A glutamate midway along an acidic helix of the target, a bacterial TusA family sulfurtransferase, faces CDR2 of the starting nanobody (VHH). The site extends from this helix to the preceding loop and the neighboring strands. All structures and binding effects described here are computational predictions, not measurements.

Target sequence: MSGSIKPNFFLDISSDFCPMTFVKTKLQLQKMASGEILEVKLSEGEPLESVPENVELDGHKIISIKPNGNDSRVLIKKA

Starting binder: QVQLQESGGGLVQPGGSLRLSCAASGTDLSTHSNGWYRQAPGKERELVASIYSYGRLWYAESVEGRFTISRDNVKNTLYLQMNSLKPEDTAMYYCRDFSYASWGQGTQVTVSS

Predicted structure:
Amino acid sequence: MSGSIKPNFFLDISSDFCPMTFVKTKLQLQKMASGEILEVKLSEGEPLESVPENVELDGHKIISIKPNGNDSRVLIKKA
Amino acid sequence: QVQLQESGGGLVQPGGSLRLSCAASGTDLSTHSNGWYRQAPGKERELVASIYSYGRLWYAESVEGRFTISRDNVKNTLYLQMNSLKPEDTAMYYCRDFSYASWGQGTQVTVSS
Repeated sequence: MSGSIKPNFFLDISSDFCPMTFVKTKLQLQKMASGEILEVKLSEGEPLESVPENVELDGHKIISIKPNGNDSRVLIKKA
Repeated sequence: QVQLQESGGGLVQPGGSLRLSCAASGTDLSTHSNGWYRQAPGKERELVASIYSYGRLWYAESVEGRFTISRDNVKNTLYLQMNSLKPEDTAMYYCRDFSYASWGQGTQVTVSS
């Protein structure tokens, strides 16, 4: 049950580069209501290093990060 | 090439402690974000703890308050101190430098019933 969190929104930034990775993530989160869940698919390297950190600095919560091939799926709870 | 060698796993009783180590070569862990993942039987691999490149820490809710991640930049080694272990922590544990896609063989942690 607890491992079956369903995201309200999905964003695929696996083909994006800095700064668009975080910009797109931030813009999507800004459209969401508090408590809604965003799943982000992002590439490894700089996006995996920076996007989760910057999202938390903006006050949102990282719920999980799971690898998927050369990408990762990040669940974010809007503050 | 990046190589990661996990160690320190084993069999432990519920409530026990283990300290995992991850020796890295081919990368400087201090210049990247890195962390520990785990994979329980039949489940997806998931991040449980990480250090971001500027030193900020993150923990999954299921381990917060029980696990502590740290890094020795001189030895280029990542650690995971696991306290108050529970049967649900039973998994293969992997370390990872987030800049690279490679995985090591992992180290098995088994918390006995």

Numbering is sequential along each chain and follows no antibody scheme. Each variant is compared with the working design, the best binder up to that point.

The F98Y variant is predicted to bind less tightly than the starting binder. In CDR3, F98 rests against target L48 and forms a backbone hydrogen bond with target G45. The added hydroxyl may be poorly accommodated there, but the variant cannot be placed reliably, so the cause is uncertain.

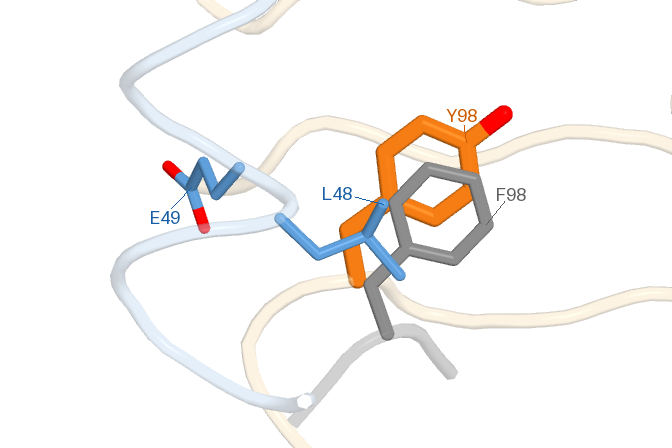
F98Y is shown with the old side chain in gray, the new one in orange and target L48 and E49 in blue. Only one of the repeated predictions is pictured each time, with dashes for its possible hydrogen bonds; the text counts only contacts that most of the models share.

Once Y52L is introduced in CDR2, predicted binding weakens. The tyrosine lies against P52 and E53 of the target helix, whereas the leucine variant yields no dependable model of the complex. A branched aliphatic group is probably a poor replacement for a flat ring on this surface.

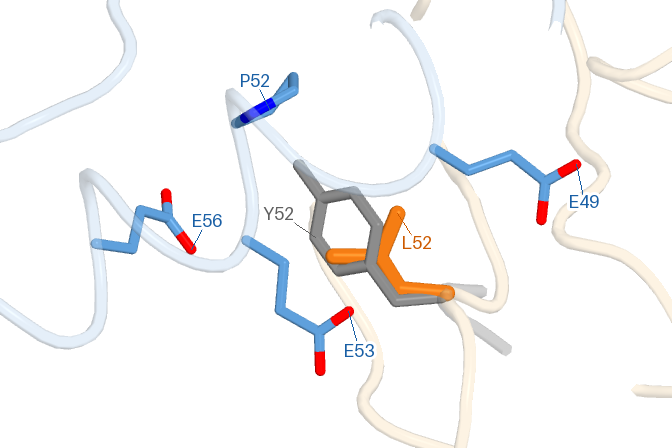
Y52L is shown with target E49, P52, E53 and E56.

For Y52W, computed affinity increases. Tryptophan keeps the contacts with target P52 and E53, and also touches and hydrogen bonds to target E56. Elsewhere, binder Y54 meets target L57 and binder F98 meets target E49. The indole plausibly helps by covering more of the helix while offering an NH to a carboxylate. Y52W is carried forward.

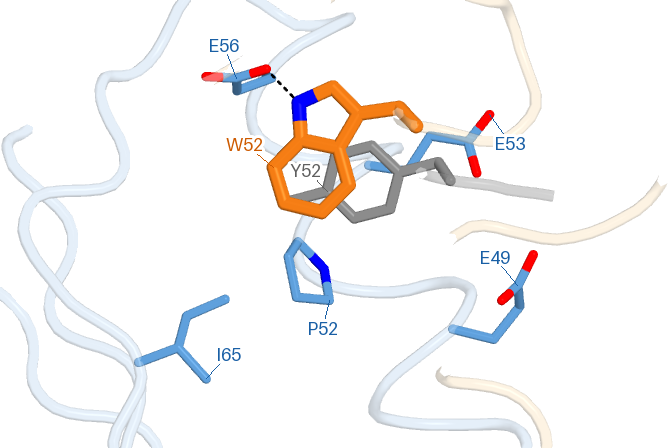
Y52W is shown with target P52, E53, E56 and I65.

With S33R in place, the binder is predicted to fall far short of the working design. In CDR1, S33 hydrogen bonds through its backbone to target E49. Arginine would seem to complement this acidic region, but no reliable pose emerges, perhaps because the long side chain lacks room.

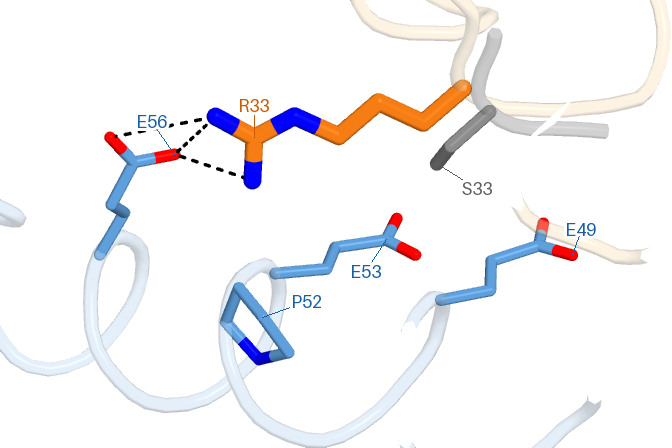
S33R is shown with target E49, P52, E53 and E56.

The S99D variant is expected to bind less tightly than the working design. This CDR3 serine hydrogen bonds to target E49, while aspartate makes no stable contact, possibly because the carboxylates repel. The binder shifts: its W52 and S53 engage target E49 and give up their respective hydrogen bonds to target E56 and E53.

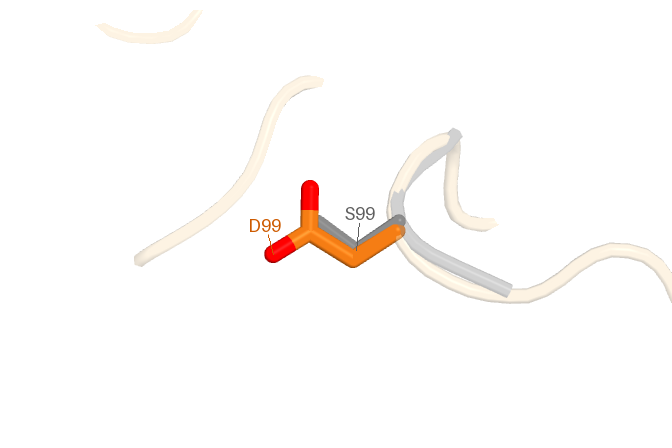
S99D is shown with the old binder laid onto the new pose and no target residue near enough to draw.

Once Y54R is introduced in CDR2, predicted binding becomes far tighter. The tyrosine contacts target E53 and L57 and bonds to E53 through its backbone. Arginine leaves L57 but keeps both interactions with E53, adding a salt bridge to it and a hydrogen bond to target N54. Binder S33 also gains a bond to the backbone of target E49. Charge complementarity with the acidic helix is the likely benefit, and Y54R joins Y52W in the working design.

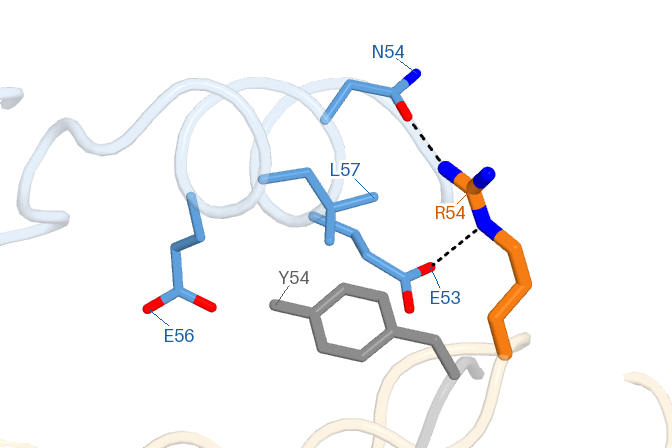
Y54R is shown with target E53, N54, E56 and L57.

For S99G, computed affinity decreases. Serine now bonds to target E49 through both backbone and side chain, and glycine preserves only the backbone bond. A new hydrogen bond from binder H32 to the same glutamate apparently does not offset the missing hydroxyl or the added loop flexibility.

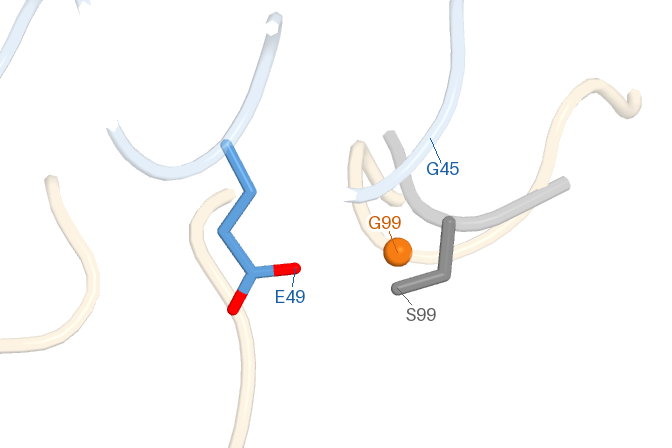
S99G is shown with target G45 and E49.

With R56N in place, the binder roughly matches the working design in predicted affinity. This CDR2 arginine, originally salt bridged to target E56, now simply leans on target L57, which asparagine only grazes. The contact seems to contribute little, and R56 is retained.

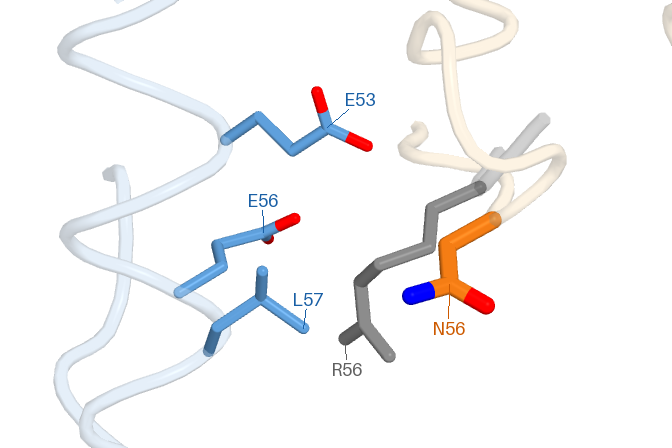
R56N is shown with target E53, E56 and L57.

The W58N variant is predicted to bind far less tightly. In CDR2, W58 covers target strand residues I62 and S64 and hydrogen bonds to the I62 backbone. Asparagine makes only marginal contact with target E56 and I62. Although its amide can donate a hydrogen bond, it appears too short to replace the indole's bond or its buried surface.

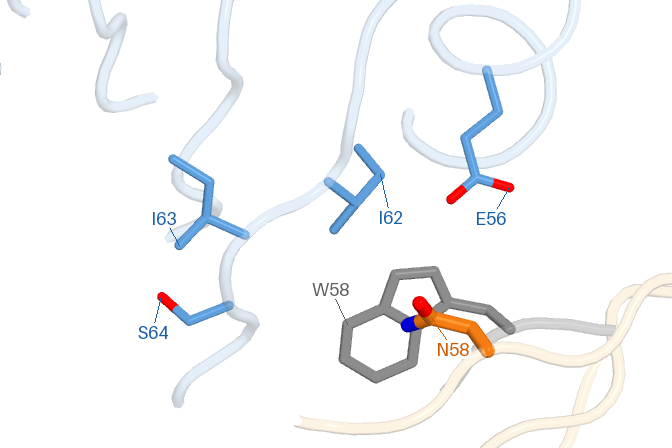
W58N is shown with target E56, I62, I63 and S64.

Once S33Y is introduced, modelled binding becomes much weaker. Tyrosine still touches target E49 but lacks the serine's hydrogen bond to that residue's backbone. Binder W52 loses its bond to target E56, and binder R54 its backbone bond and packing with target E53, although binder R56 regains a salt bridge to target E56. Bulk in CDR1 thus seems to unseat the adjacent CDR2.

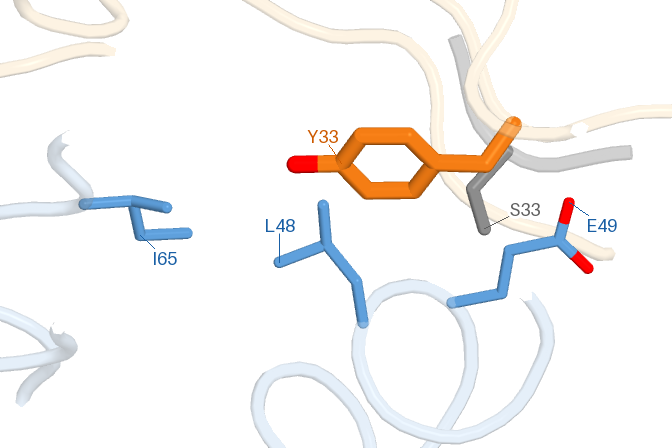
S33Y is shown with target L48, E49 and I65.

For S99D, now on the Y52W/Y54R background, computed affinity again decreases. Both of the serine's hydrogen bonds to target E49 disappear, and aspartate merely brushes target G45, E46 and E49. The result is consistent with an acidic side chain being unfavorable beside these glutamates.

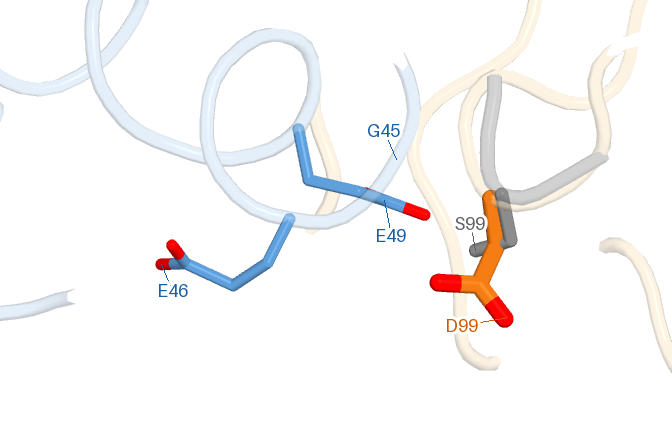
S99D is shown with target G45, E46 and E49.

With S33P in place, the binder is predicted to underperform the working design by a wide margin. Proline stays against target E49 but has neither a hydroxyl nor a backbone NH, and the bond to the E49 backbone is lost. Binder S53 gains a backbone bond to target E53, and binder D97 no longer sits near the like charge of target E49, yet neither change compensates. Compactness alone seems insufficient here.

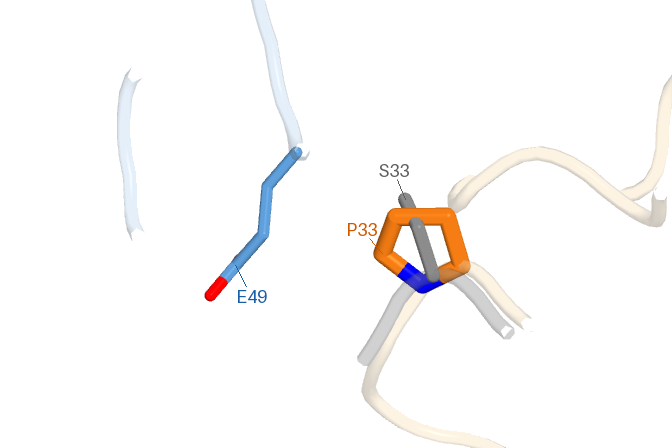
S33P is shown with target E49.

The W52N variant is expected to bind far less tightly. Asparagine hydrogen bonds to target E53 but gives up the indole's packing against target P52 and E53 and its bond to E56. Binder S33, S53 and R54 also lose hydrogen bonds to the helix, while binder W58 gains one to target E56. Together with Y52L, this suggests that a broad aromatic ring seats the surrounding loops.

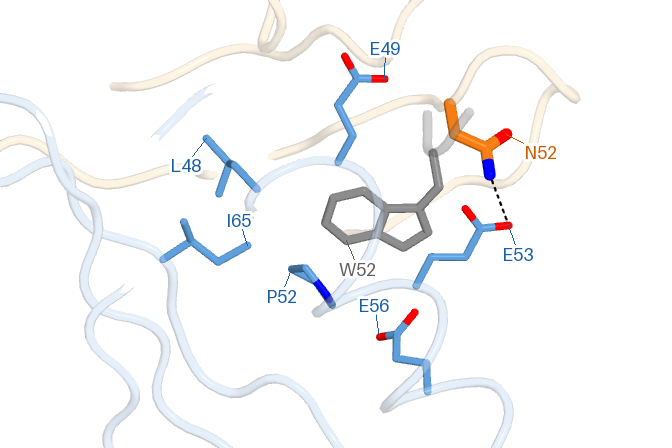
W52N is shown with target E49, P52, E53 and E56.

Once F98V is introduced, predicted binding is neither appreciably tighter nor weaker. Valine lacks the backbone bond to target G45 but nestles against target G45, L48 and E49. Binder S33 and S99 lose hydrogen bonds to target E49, while binder S53 gains contact with it and binder D97 is no longer close to its charge. Gains and losses apparently balance, and F98 stays.

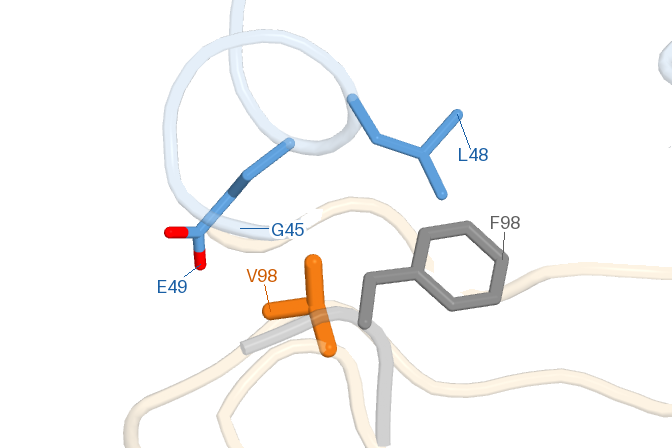
F98V is shown with target G45, L48 and E49.

For R56H, computed affinity is about level with the working design. Histidine trades the arginine's contact with target L57 for a hydrogen bond to target E56. As with R56N, the position appears tolerant, and the substitution is not adopted.

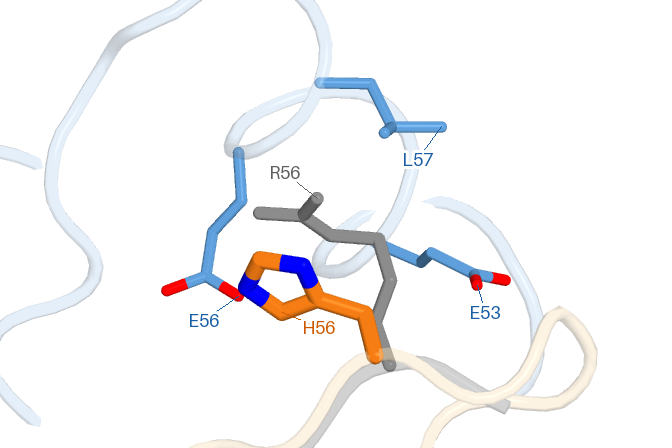
R56H is shown with target E53, E56 and L57.

With S53K in CDR2, the binder is predicted to outperform the working design. The serine's hydrogen bond to target E53 is lost, and lysine only skims target E49 and E53, while binder H32 gains a bond to E49. Direct contacts do not readily explain the gain, which may reflect longer-range attraction to the acidic helix. S53K is carried forward.

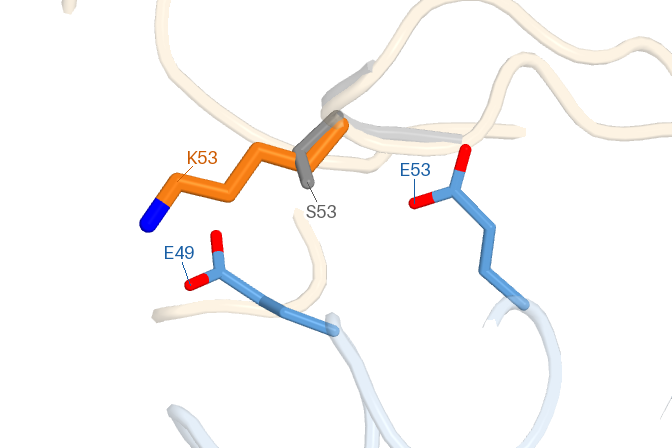
S53K is shown with target E49 and E53.

The R54K variant is predicted to bind about as tightly as the working design. Like arginine in this background, lysine lies against target E53 and bonds to it through the backbone, and it adds a hydrogen bond to target N54. Binder R56 gains a backbone bond to target E53, while binder H32 loses its bond to target E49. Either long cation seems to serve, and R54 is kept.

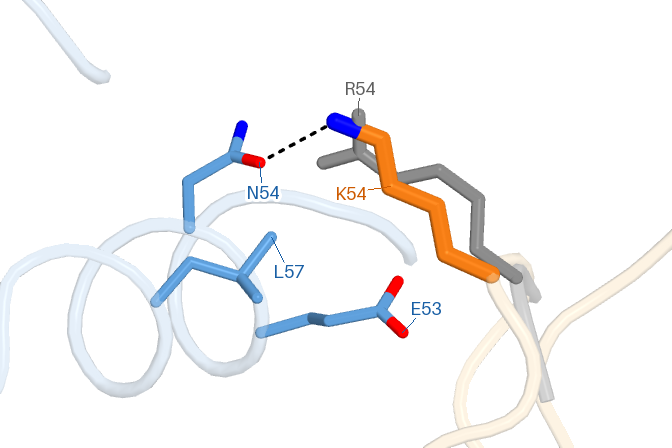
R54K is shown with target E53, N54 and L57.

The best design overall is Y52W/S53K/Y54R, which has a confidently modelled interface and is predicted to bind far more tightly than the starting binder.

Final sequence: QVQLQESGGGLVQPGGSLRLSCAASGTDLSTHSNGWYRQAPGKERELVASIWKRGRLWYAESVEGRFTISRDNVKNTLYLQMNSLKPEDTAMYYCRDFSYASWGQGTQVTVSS

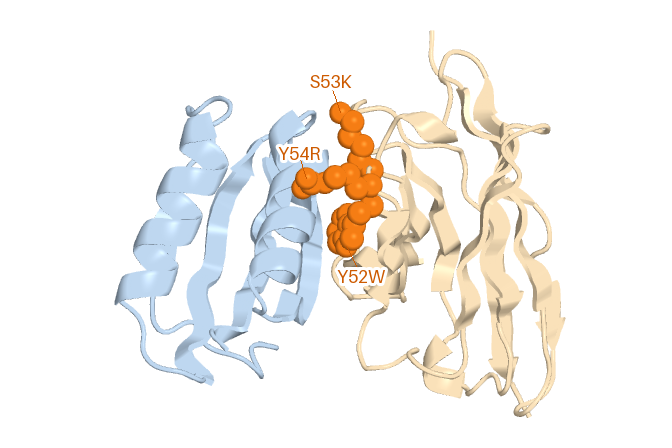
The final complex is shown with the target in pale blue, the binder in pale orange and the side chains of Y52W/S53K/Y54R as orange spheres.

Against this target, the predictions favor a CDR2 that combines large aromatic groups with positive charge. Tryptophan suits binder position 52, over target P52 and E53, and position 58, against target I62. Arginine or lysine suits binder position 54, as does lysine at 53, both near the helix glutamates. Around target E49, serine is preferred to every replacement tried at binder positions 33 and 99, although S99 is not among the final model's contacts. Binder position 98 accepts hydrophobic phenylalanine or valine beside target L48, and position 56 tolerates arginine, asparagine or histidine.

Other contacts appear in both the starting and final models but are untested. Binder framework residues Y37, R45 and W103 surround target P67, and binder L47 pairs with the backbone of target I65. Salt bridges join binder E44 to target K66 and R73, and binder R96 to target E44.

On the binder, the predictions most strongly disfavor bulky residues or proline at position 33 and asparagine in place of W52 or W58. They also argue against leucine at 52, tyrosine at 98, and aspartate or glycine at 99.